A lone aspartate stands out among the arginines and small, uncharged side chains of this binding site. The target is an actinomycete protein annotated as containing a calcium/calmodulin-dependent protein kinase II association domain, and the binder is a 78-residue miniprotein. All structures here are computational predictions, and each effect on binding is estimated from them rather than measured.

Target sequence: MTRRTPVRTAIVTAAVLLAGAGPAHAAASSPPPPHAPRHAAAHPHAAARPTTRQIAALFDRWNAALATRDAHVVAARYARDAVLLPTASAQVRTTHEEIVDYFEYFLQQRPQGRIQQRRITVLSPSAAIDTGLYQFTLTDKHGKTSKVDARYTFVYERHGRHWLIVNHHSSVVP

Starting binder: EIVKKIEFDDRTYLFYKNGNIIVIAEFDEDSDRYEPLVQLVLSDGDFNDAILFYGDEEIPIKADSEEEAVEKVLEKIQ

The binder's strands lay Tyr16, Ile21, Val23 and Pro36 against a helical patch formed by the target's Ala64, Ala65, Ala67, Thr68 and Val73. Its Asp30, Glu35 and Glu58 form salt bridges with the target's Arg161, Arg77 and Arg114, respectively, and its Gly55 backbone hydrogen-bonds to the lone aspartate, Asp60. Each mutant is made from and compared with the template, the best design so far.

## Mutant 1: P36I, F53Y, E57M

The calculation strongly disfavors P36I, F53Y and E57M together. Binder Pro36 touches the target's Ala64, Ala65 and Val73, whereas isoleucine reaches only the alanines. The new Tyr53 hydrogen-bonds to target Arg114, and Met57 grazes target Arg53, but the binder docks differently. Proline's compact ring may fit the shallow patch better, although no mutation is tested alone.

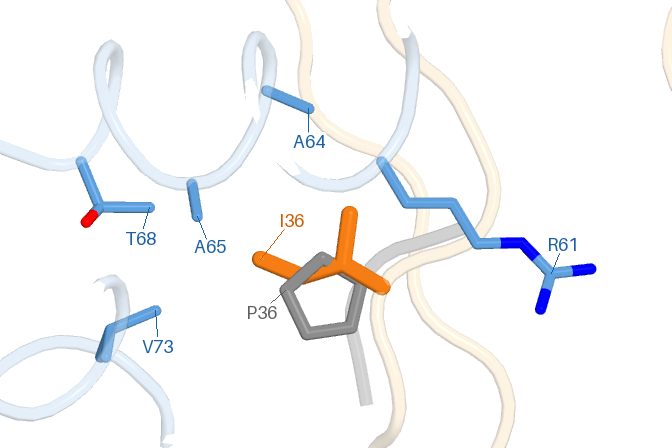
P36I near target Ala64, Ala65 and Val73, with the old side chain gray, the new one orange and target residues blue. Dashes in these pictures mark polar contacts in a single prediction; the description keeps to bonds found in a majority of the models.

## Mutant 2: Y54K

Y54K is neither favored nor disfavored, so the template stands. Binder Tyr54 only brushes the target's Arg53 and Asp60. Lysine could in principle pair with the aspartate, but it too makes only glancing contact. The binder shifts, and its Tyr16 leaves target Thr68.

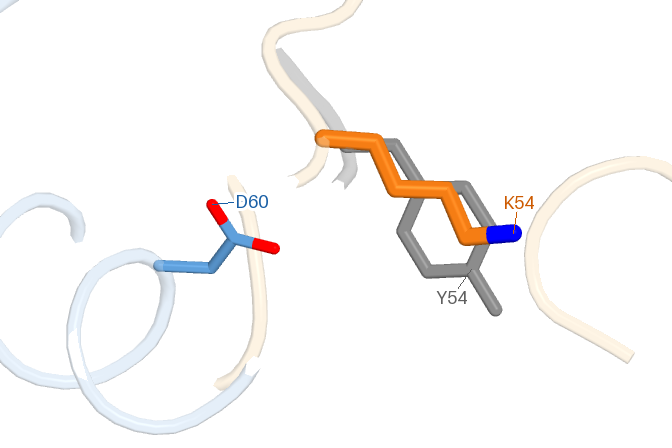
Y54K beside target Asp60.

## Mutant 3: Y16D

Y16D is strongly disfavored by the calculation. The binder's tyrosine rests against target Thr68, whereas the mutant has no reliably predicted placement. Aspartate is short, charged and a poor strand former, so it may unsettle the binder's sheet or its approach to the target.

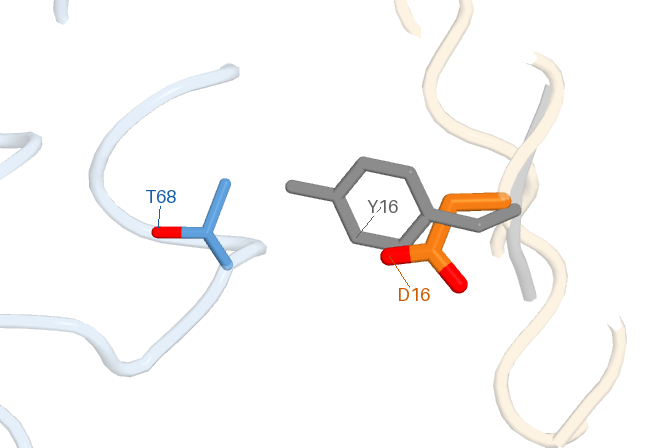
Y16D and target Thr68, with the mutant overlaid on the template's pose.

## Mutant 4: Y16M, E58M

The pair Y16M and E58M is also heavily disfavored. Again the docking is too uncertain to assign new contacts. The binder gives up both the ring that meets target Thr68 and the carboxylate that pairs with target Arg114, and either loss could be responsible.

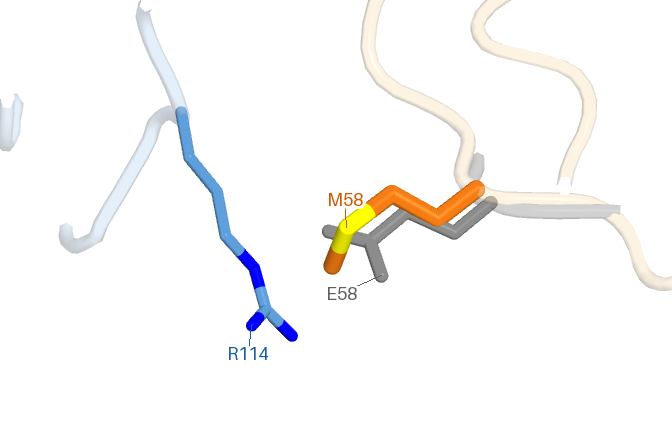
E58M and target Arg114, with the mutant overlaid on the template's pose.

## Mutant 5: D30I, E35L

With D30I and E35L, the calculation shows no clear preference, and neither is kept. The binder loses its salt bridges to target Arg161 and Arg77 and a hydrogen bond to His162. In a different pose, Ile30 lies against the target's Ala76, Arg77, His162 and Leu164, and Leu35 against its Arg61 and Ala65. Nonpolar packing appears to offset the lost polar bonds.

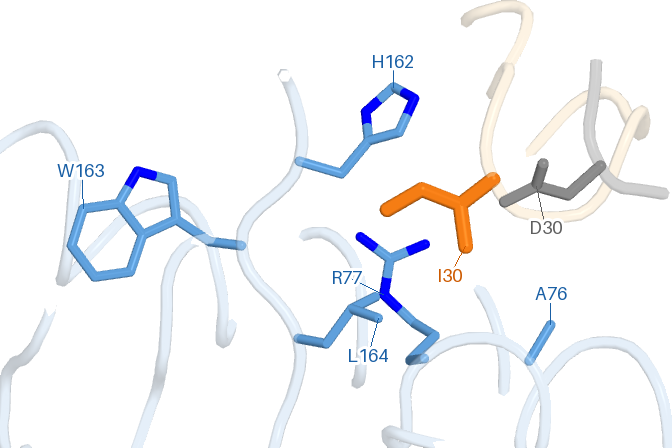
D30I among target Ala76, Arg77, His162, Trp163 and Leu164.

## Mutant 6: D56S

The calculation favors D56S, which becomes the template. Binder Asp56, in a loop, scarcely reaches target Arg118. Serine instead nestles against target Ile115 and hydrogen-bonds through its backbone to Arg114. A small, neutral residue probably lets the loop approach this target strand more closely.

The whole binder adjusts. Its Glu26 gains a salt bridge to target Arg61, while Gln39 and Tyr54 settle against target Ala67 and Asp60, respectively. In exchange, binder Ile21 leaves Ala67, and Leu37 loses a backbone hydrogen bond to Arg61.

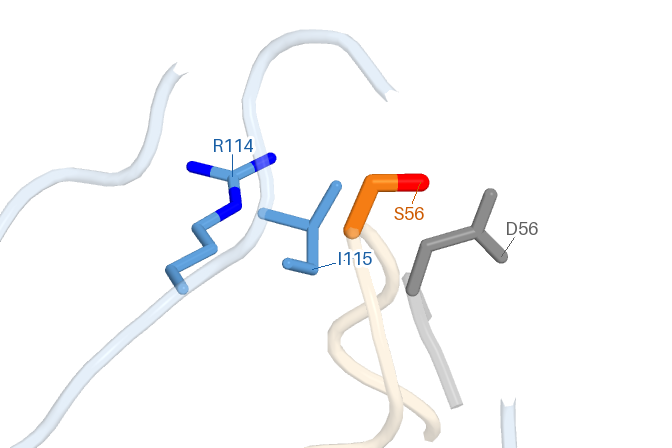
D56S beside target Arg114 and Ile115.

## Mutant 7: D9S, L37F, K76R

Combining D9S, L37F and K76R is disfavored. Binder position 9 has no stable contact before or after, and position 76 loses a faint one with target Arg53. Where Leu37 only skims the target, phenylalanine presses on Arg61 and restores the backbone hydrogen bond. However, binder Gln39, Tyr54 and Gly55 lose contacts with target Ala67, Asp60 and Ile115, respectively, which may outweigh the gains.

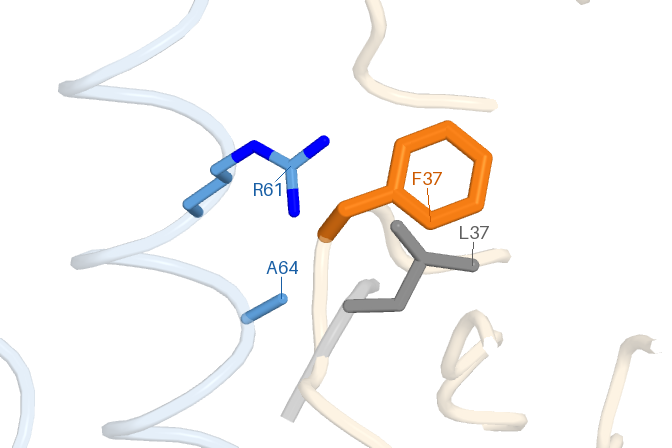
L37F near target Arg61 and Ala64.

## Mutant 8: D28Q, Q39S

D28Q with Q39S is disfavored by a wide margin. Binder Asp28 hydrogen-bonds to target His162, which glutamine hardly reaches. Binder Gln39 links the backbone of target Asn63 to Gln112 through hydrogen bonds, whereas serine, apparently too short to span them, merely touches Ala64. The Glu26 salt bridge to target Arg61 also breaks. The cost cannot be divided between the mutations.

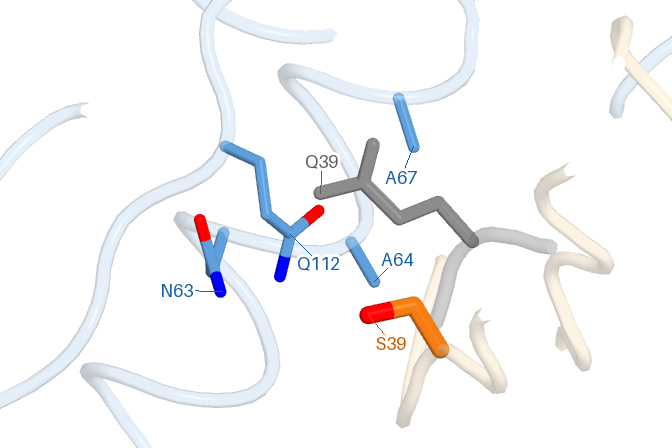
Q39S with target Asn63, Ala64, Ala67 and Gln112.

## Mutant 9: V3K, N18Q, F53M

V3K, N18Q and F53M are jointly favored, and all enter the template. Binder Lys3 touches target Val16, where the original valine had no lasting contact, and Met53 takes over phenylalanine's contact with target Gln112. Gln18 forfeits the hydrogen bonds that asparagine made to the backbone of target Ala67 and Thr68. These contacts offer no clear explanation for the gain.

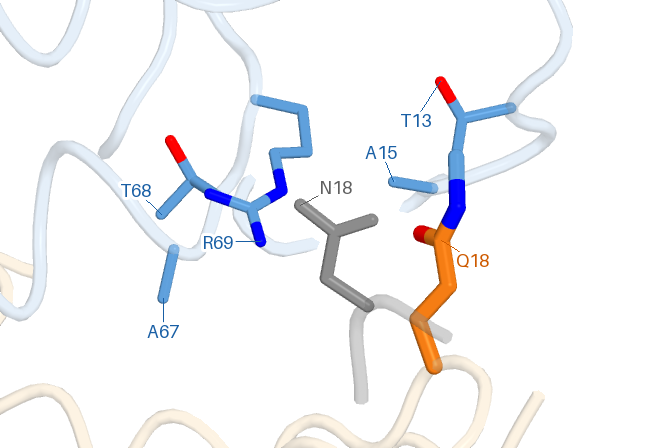
N18Q with target Thr13, Ala15, Ala67, Thr68 and Arg69.

## Mutant 10: D30H

The calculation disfavors D30H. Binder Asp30 forms a salt bridge with target Arg161 and a hydrogen bond with His162, while histidine only leans against His162. Unlike the isoleucine of mutant 5, it seems to gain too little packing to replace those bonds.

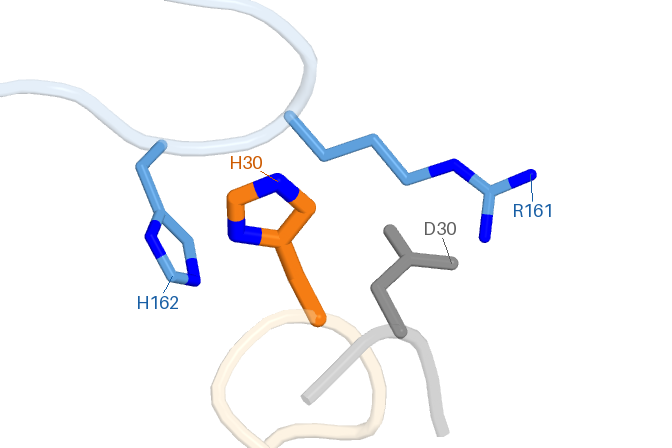
D30H beside target Arg161 and His162.

## Mutant 11: Y16I, Y54L

Y16I and Y54L together are favored and are carried forward. In this template, binder Tyr16 has no persistent target contact, and neither does isoleucine, which may simply suit the strand. Leu54 keeps tyrosine's contact with target Asp60. As the binder shifts, its Gln39 gains packing on target Ala64, while Met53 leaves target Gln112 and Ile77 loses a backbone hydrogen bond to target Arg53. Better overall seating is plausible, but neither mutation can be credited alone.

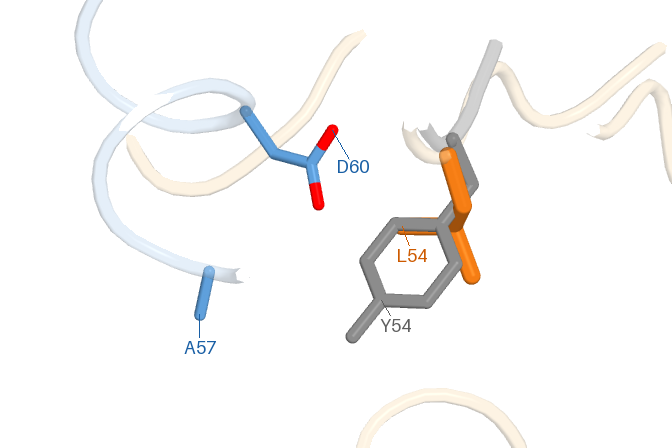
Y54L near target Ala57 and Asp60.

## Mutant 12: L37Q, E58R

The calculation disfavors the combination of L37Q and E58R. Gln37 makes hydrogen bonds to target Arg61 that leucine lacks, but binder Glu26 loses its salt bridge to that arginine. Arg58 still touches target Arg114, now setting two positive charges together where there was an ion pair. Either disruption could contribute.

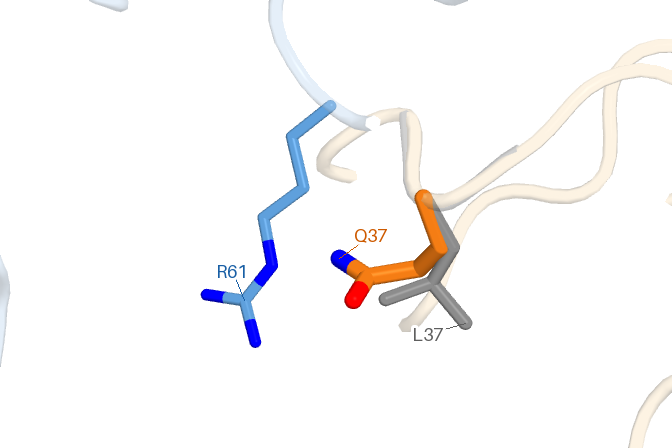
L37Q beside target Arg61.

## Mutant 13: L37E

On its own, L37E is strongly disfavored. Glutamate turns leucine's slight contact with target Arg61 into a salt bridge, but binder Glu26 loses its own. Binder Gln39 also leaves target Ala64, and Leu54 leaves Asp60, although Gln18 gains a hydrogen bond to target Thr68. All three substitutions at position 37 engage Arg61 more closely while shedding contacts elsewhere, suggesting that a tighter hold here pulls the binder out of position.

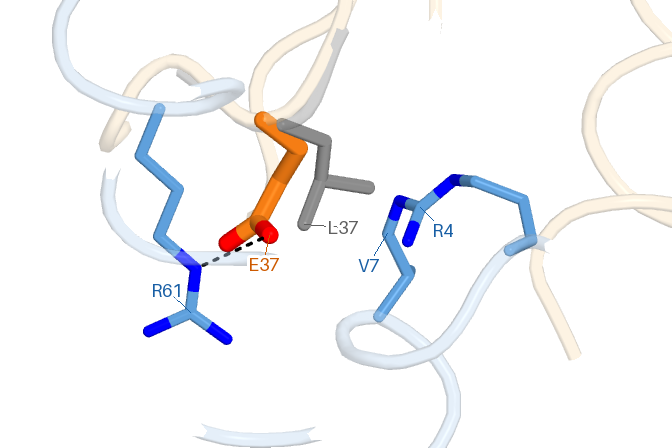
L37E with target Arg4, Val7 and Arg61.

## Mutant 14: R33K

The calculation is indifferent to R33K, and the template is retained. Neither side chain at binder position 33 touches the target consistently, and the positive charge is conserved.

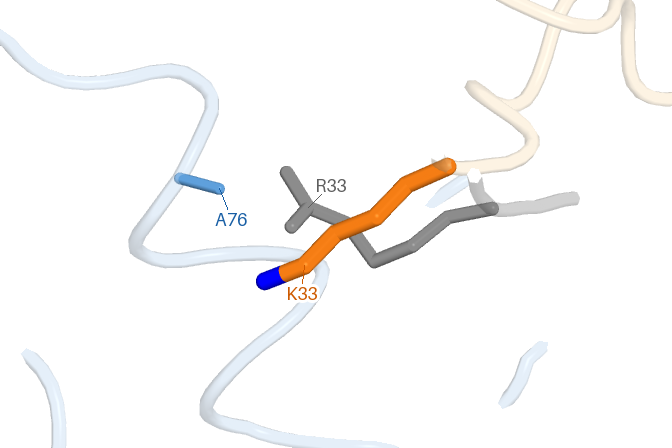
R33K and target Ala76.

## Mutant 15: I77N

I77N is disfavored by the calculation. Binder Ile77 grazes target Arg53, and asparagine grazes target Ala57 instead. The binder shifts, separating its Glu26 from target Arg61 and its Gln39 from target Ala64. A polar residue with low helix propensity may disturb the binder's helix and affect the interface indirectly.

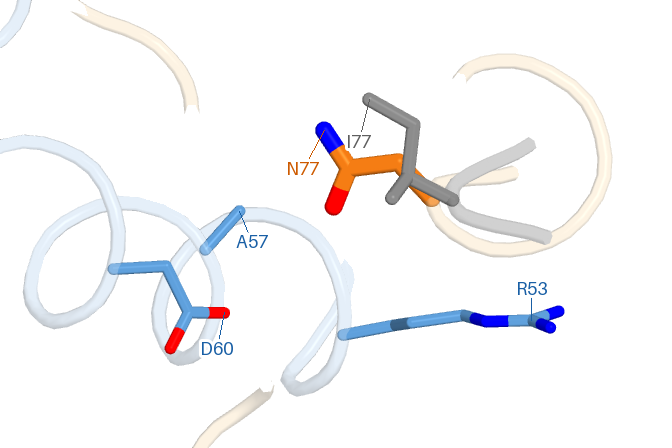
I77N near target Arg53, Ala57 and Asp60.

## What the target asks of a binder

The best design is mutant 11, carrying V3K, Y16I, N18Q, F53M, Y54L and D56S. The calculation favors it greatly over the starting binder and predicts its interface with confidence.

Final binder: EIKKKIEFDDRTYLFIKQGNIIVIAEFDEDSDRYEPLVQLVLSDGDFNDAILMLGSEEIPIKADSEEEAVEKVLEKIQ

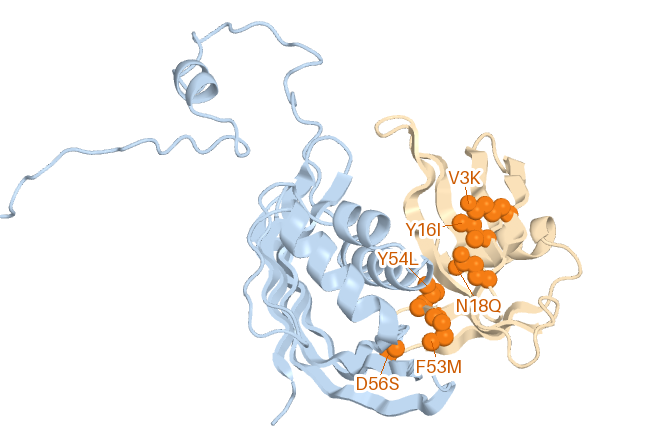
The final complex, with the target pale blue, the binder pale orange and the mutated side chains as orange spheres.

The predictions favor compact nonpolar groups, binder Val23 and Pro36, over the target's alanine-rich helical patch, with Gln39 long enough to link target Asn63 and Gln112. Around these, binder Glu26, Asp30, Glu35 and Glu58 pair with target Arg61, Arg161, Arg77 and Arg114, respectively, and Asp28 hydrogen-bonds to target His162. Nonpolar residues at 30 and 35 together are tolerated but bring no gain.

The clearest single improvement is a small, neutral serine at binder position 56. It and Gly55 make backbone hydrogen bonds to the target's Arg114, Ile115 and Asp60, beside the packing of binder Leu54. The backbone of binder Lys76 and Gln78 holds target Arg53.

The models argue against aspartate at binder position 16, histidine at 30, glutamate at 37 and asparagine at 77. Shortening Gln39 and reversing the charge at 58 also look unfavorable, though each is tested only alongside another mutation. Even beside an arginine, an added acid can lower predicted binding when the binder gives up established contacts to accommodate it.